# Reading a minibinder's interface with a TetR family regulator

The starting design is a 70-residue, three-helix minibinder that lays its first two helices against a TetR family transcriptional regulator from Pseudonocardiaceae.

Target: MTSPSRREQILAAAAELFAQHGFHGVGIDDIGAAVGVSGPALYRHFRNKDAILGEMLTGISQKLLDGGTARASAAATPADALSELVAFHTDFALGNPALITVQERNLANLRDEDRRQVRALQRRYVEVWVRAIRDAVPGVSEERARACAHAVFGLINSTPHTRYLDRAELTGLLADLALGALHAAR

Starting design: QTLREAFDDALDAFAKFIREQDEDDEEDQAFLLQGQKRFGFEAARYAVASGGREALLQLLRDFVELAESR

The two are predicted to dock like this:
Amino acid sequence: MTSPSRREQILAAAAELFAQHGFHGVGIDDIGAAVGVSGPALYRHFRNKDAILGEMLTGISQKLLDGGTARASAAATPADALSELVAFHTDFALGNPALITVQERNLANLRDEDRRQVRALQRRYVEVWVRAIRDAVPGVSEERARACAHAVFGLINSTPHTRYLDRAELTGLLADLALGALHAAR
Amino acid sequence: QTLREAFDDALDAFAKFIREQDEDDEEDQAFLLQGQKRFGFEAARYAVASGGREALLQLLRDFVELAESR
């Protein structure tokens, strides 16, 4: 068991603040206050909030790509690969609602080099899904498979709106809906 | 128009948009997100919980019109 590093604590606090107040509505001093460090101490980890956003969004894009690739590669059948991807992405989205919100709203706020890197990682992650969909759903075109992957991301990335379902029930519901939508696309 | 035909039309319109989009254009990125949501949570929600088949048909038709205007 490991505690999050100071750098990870800063990223988590920044994600919450950016999700709540927007990127431009959060100053670096606000982030420092949230984690209990001074501005100068925070500066030792990140030069500015643009660097925070860059590492945040690059980091989640890389985690999704690596985790999705690993699950798809380890699966015994195409249907299992697709089911594992849906479960993986659902678990990520439900566990990280602030990061999903920041990702949806802040690609334009990234520095050019970070935005280019994030988009490249996102494209690769989509292609993991495209391969899994096409293997599991014979006859679907590459272009429809790509549209389906984006549609499933929209389904899964929706923040839960009800308080009367626990996370396990919501995960199951979202997975059932995502798999149904993928099969409907055939 | 059947529900299946409306779904296929909307999915094809979305696929065409994804192929042709400008990743650096903020309006295209906003529309990409809108498309993800219309196919994703909103379409499933309408089909299952609130308006059923008729609501889903209208949502898909509206999406095709919006996508074609891009």

On binder helix 1, L11, F14 and I18 cover the target helix bearing A147 and H150, while D8, D12 and R19 form salt bridges with target R144 and E143. On helix 2, F39, F41 and A44 meet target A151, L155 and L177, respectively.

All structures and outcomes here are computed predictions, untested by experiment. Each step makes substitutions in the working design, the best binder so far, and is judged against it.

## Helix 1 and the patch around target H150

Step 1. What does I18T/R19A/L32F do?

Prediction: It is expected to hurt. In the starting design, I18 lies against target R146, A147 and H150, R19 pairs with target E143, and L32 touches target H150. The variant cannot be placed reliably, but a smaller, polar threonine and the loss of a charge partner are plausible costs.

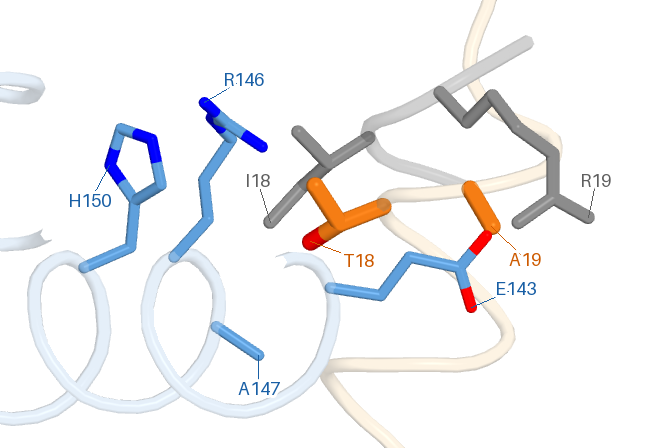
I18T and R19A near target E143, R146, A147 and H150, with old side chains gray, new ones orange and target residues blue. Here and below, any dashes link polar atoms that lie close in one sampled model; some don't hold up in repeat predictions, and the text doesn't count them.

Step 2. How does A15F/I18V/E23D fare?

Prediction: The variant is less likely to bind, by the model, and its placement is uncertain. Phenylalanine may crowd target E143, valine offers less surface than I18, and aspartate shortens the side chain that paired with target R123. Their effects cannot be separated.

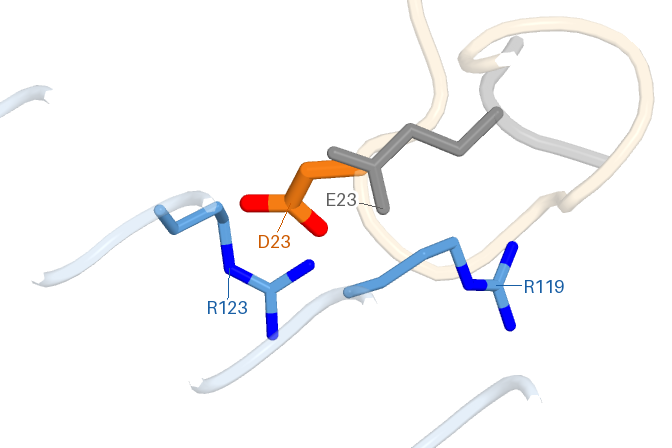
E23D near target R119 and R123, with the variant laid onto the earlier pose.

Step 3. What follows from F14I/A44P?

Prediction: The pair is expected to hurt badly, and no dependable complex emerges. Isoleucine removes the ring that covered target A147 and H150, while proline probably distorts helix 2 where A44 met target L177.

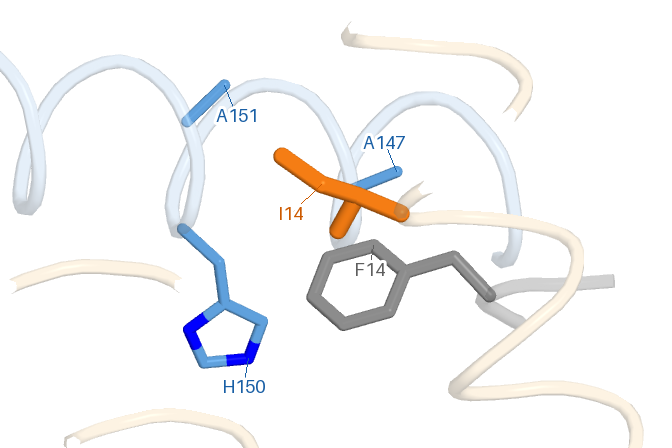
F14I beside target A147, H150 and A151.

## The periphery and the helix 1 face

Step 4. What about Q34E/G51E?

Prediction: The model makes this variant far more likely to bind, and it becomes the working design. Neither position, in helix 2 or the following loop, holds a lasting contact before or after, so any effect is probably indirect. Elsewhere, binder K37, L59 and F63 gain contacts with target G154, L173 and T159, while I18 loses target R146 and L32 loses target H150.

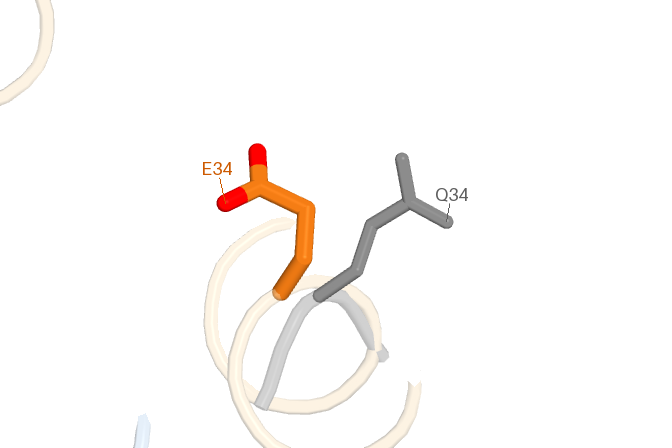
Q34E, with no target residue close enough to draw.

Step 5. How does R4Q/Y46W/L60E compare?

Prediction: It is expected to hurt. Q4 avoids arginine's like-charge approach to target R144 but gives up hydrogen bonds to the backbone of target A184 and R186. W46 leaves target A184 and only grazes L177, which E60 no longer contacts. The binder settles differently, perhaps because several anchors change at once.

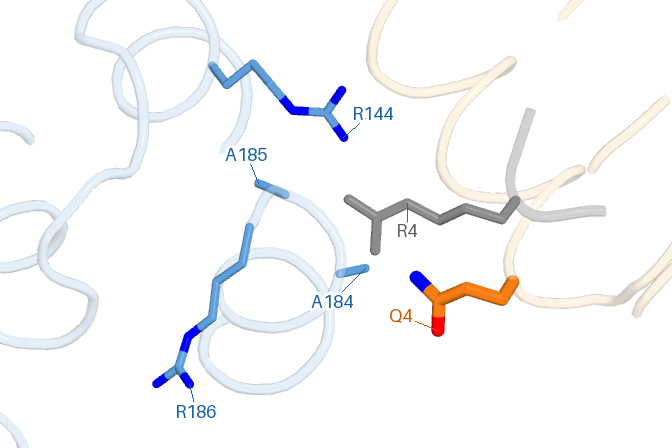
R4Q near target R144, A184, A185 and R186.

Step 6. What is the effect of F7Y/R53D?

Prediction: These substitutions are expected to help and are carried forward. Y7 keeps an aromatic ring against target A184, and binder I18 regains target R146. Yet loop residue 53 loses its salt bridge with target D176, and binder D24 loses one with target R119, so the contacts do not readily explain the gain.

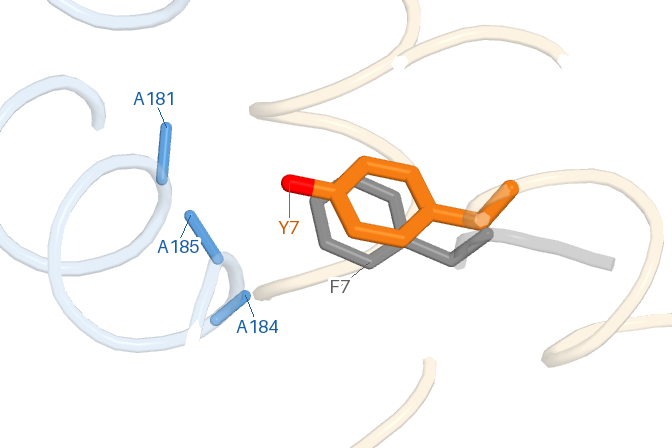
F7Y beside target A181, A184 and A185.

Step 7. What happens with F14I/I18L?

Prediction: Binding becomes much less likely, by the model. I14 keeps target A147 but trades H150 for A151, which binder F39 loses. L18 retains target R146 and H150 but releases A147. As in step 3, losing the F14 ring accompanies a steep decline, suggesting that shape matters as well as hydrophobicity, though neither step isolates it.

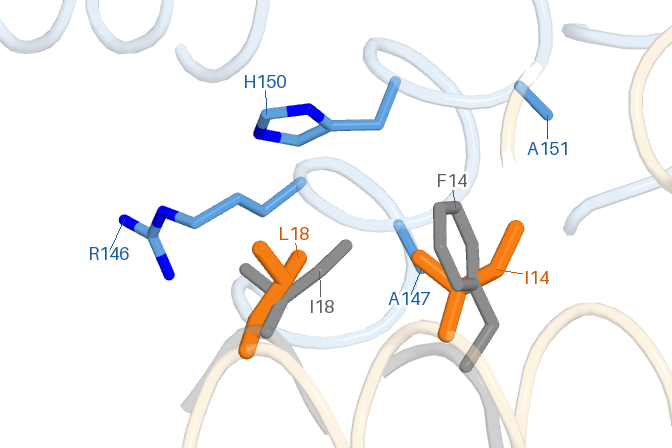
F14I and I18L against target R146, A147, H150 and A151.

## Helix 2 and neighbouring contacts

Step 8. Where does Q29L/Q36S/E42L lead?

Prediction: It is expected to help greatly and becomes the working design. Q29 had hydrogen-bonded to target R119, which L29 merely brushes. S36 stays against target H150 without glutamine's hydrogen bond, and position 42 remains out of steady contact. A smaller residue at 36 may let helix 2 seat better, as binder K37 regains contact with target G154, but no single substitution can be credited.

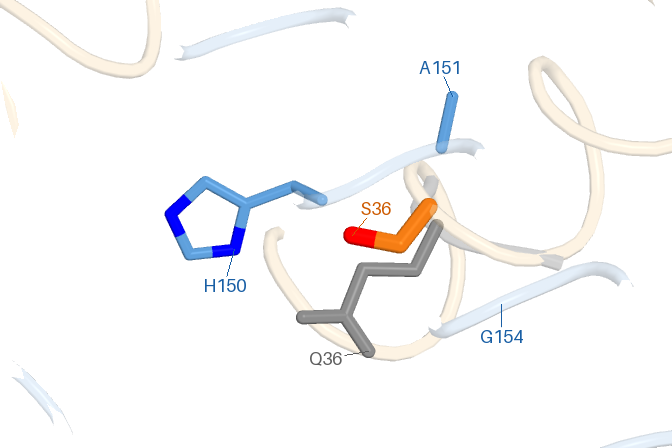
Q36S near target H150, A151 and G154.

Step 9. How does the design respond to F14D/G40L?

Prediction: The variant is far less likely to bind, by the model, which cannot place it with confidence. Aspartate puts a charge where F14 covered target A147 and H150. G40 lay just beside target A151 and L155, where leucine may not fit.

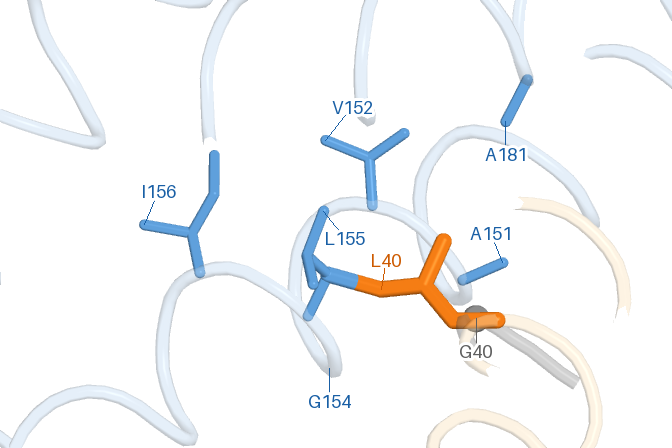
G40L among target A151, G154, L155 and A181.

Step 10. What does Y7F/E23D change?

Prediction: Binding is about as likely as before, by the model, and the working design stays. The binder repositions, with residue 7 moving from target A184 to L177. D23 keeps the salt bridge to target R123, adds one to R119 and hydrogen-bonds to the R115 backbone. Either aromatic at 7 and either acid at 23 appear workable.

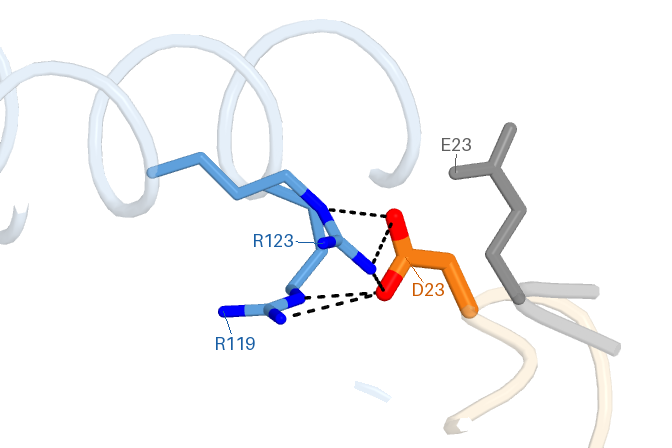
E23D near target R119 and R123.

Step 11. And Y7N/I18Y?

Prediction: Together they are expected to hurt severely. Small, polar N7 loses the ring's contact with target A184. Y18 hydrogen-bonds to target H150 but abandons R146 and A147, and binder L32 also loses H150. The new bond apparently cannot repay the lost packing.

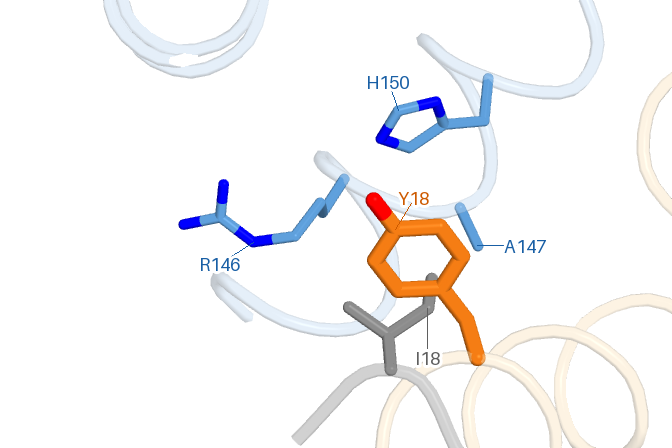
I18Y beside target R146, A147 and H150.

Step 12. What comes of L33F/A47E?

Prediction: Little change is expected, and neither substitution is kept. F33 maintains leucine's contact with target E104 and also reaches L107, while E47 still meets target G180. Both sites seem to have spare room, with no net reward for filling it this way.

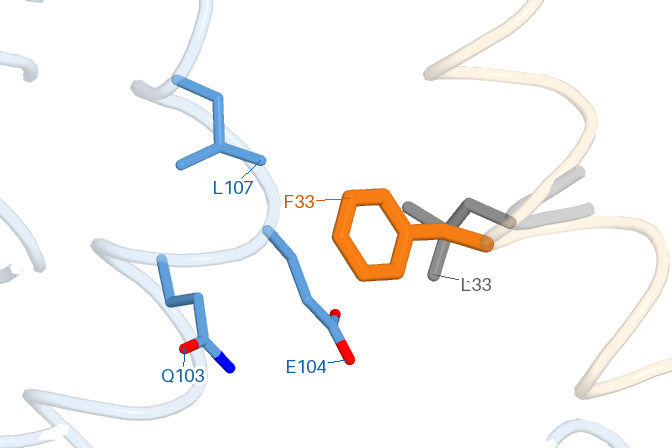
L33F near target Q103, E104 and L107.

Step 13. How does L33R/G40W/A44R fare?

Prediction: By the model, it is much less likely to bind, and its position on the target is unresolved. Arginine replaces the leucine beside target E104. The likelier problems are bulky tryptophan at 40, by target A151 and L155, and a long, charged residue at 44, where alanine fitted against target L155 and L177.

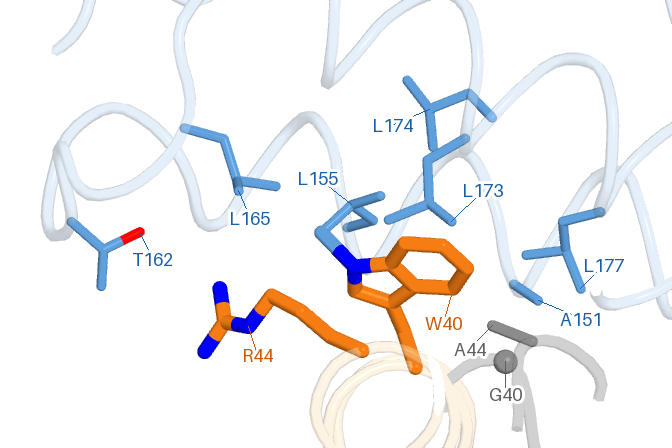
G40W and A44R near target A151, L155, L173 and L177.

Step 14. What does S36H/F41W bring?

Prediction: The pair is expected to hurt. H36 keeps touching target H150, hydrogen-bonds to its backbone and reaches G154. W41 retains target L155, adds L177 and hydrogen-bonds to S158, which F41 simply rested against. These added contacts do not explain the decline, though the larger rings may strain the fit.

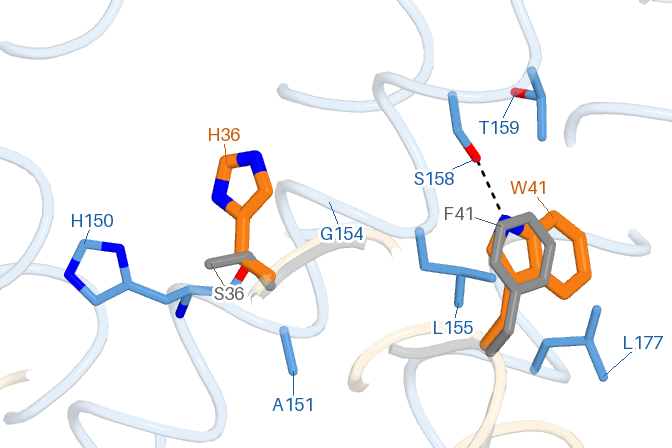
S36H and F41W near target H150, G154, L155, S158 and L177.

## The edges of the interface

Step 15. What is the outcome of R4Y/D12W?

Prediction: This variant is less likely to bind, by the model. Y4 rests on target A184 but lacks arginine's hydrogen bond to the target R186 backbone. W12 gives up the salt bridge to target R144 and only skims E143. Polar partners seem to suit this charged edge better.

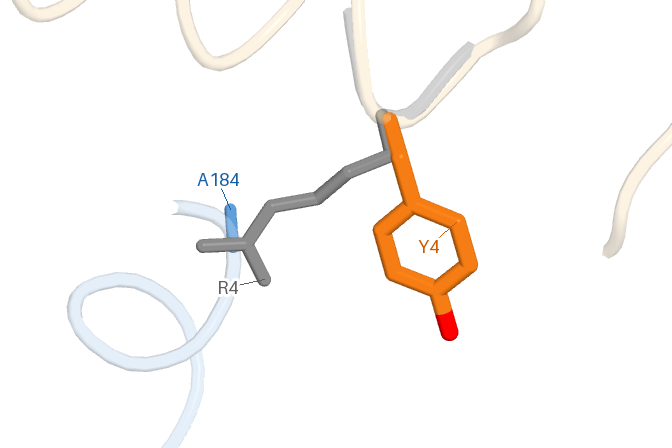
R4Y beside target A184, with the old binder laid onto the new pose.

Step 16. Does A49S/V64A matter?

Prediction: It is expected neither to help nor to hurt, and is not adopted. Both positions, in a loop and helix 3, stay out of regular contact. Elsewhere, binder Y7 gains target A185, S36 hydrogen-bonds to the target H150 backbone, and F14 loses contact with H150.

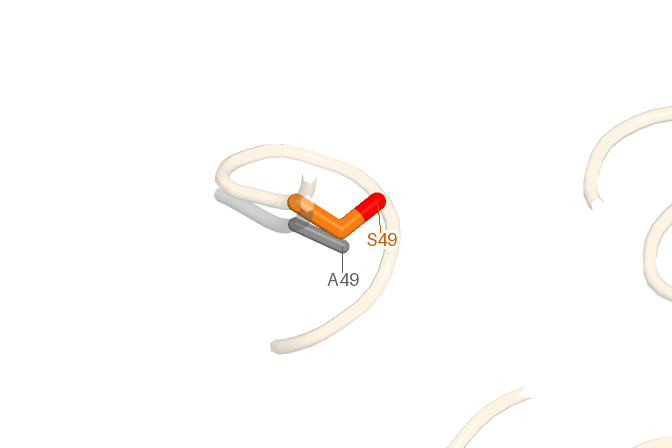
A49S, with no target residue near enough to draw.

## What the target wants

The best design comes from step 8 and carries F7Y/Q29L/Q34E/Q36S/E42L/G51E/R53D. It is far more likely to bind than the start, by the model, and its interface is confidently predicted.

Final design: QTLREAYDDALDAFAKFIREQDEDDEEDLAFLLEGSKRFGFLAARYAVASEGDEALLQLLRDFVELAESR

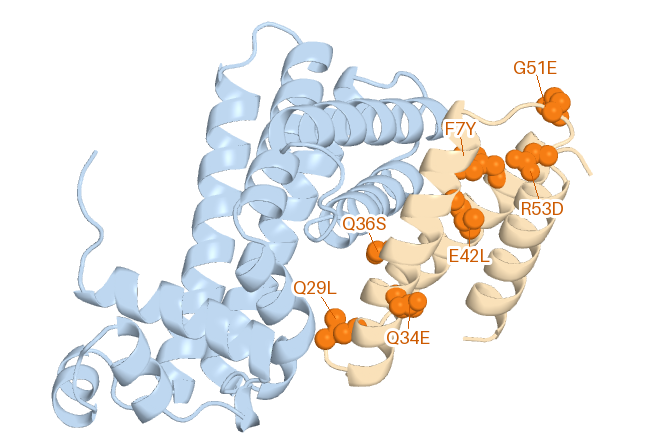
The final complex, with the target pale blue, the binder pale orange and side chains that differ from the start as orange spheres.

The predictions favor a hydrophobic helix 1 face: an aromatic at 7 near target A184, with L11, F14 and I18 running along target R144 to H150. Complementary charges border it: binder D8 and D12 for target R144, R19 for target E143, and an acid at 23 for target R123.

On helix 2, they favor small residues at 36, 40 and 44, with F39 and F41 against target A151 and L155, and K37 paired with target E104. Positions outside the interface are also worth varying.

Since substitutions came in groups, individual preferences remain inferences. The predictions argue against replacing F14 or I18, adding bulk at 40, placing proline or arginine at 44, and assuming that extra contacts mean a better binder.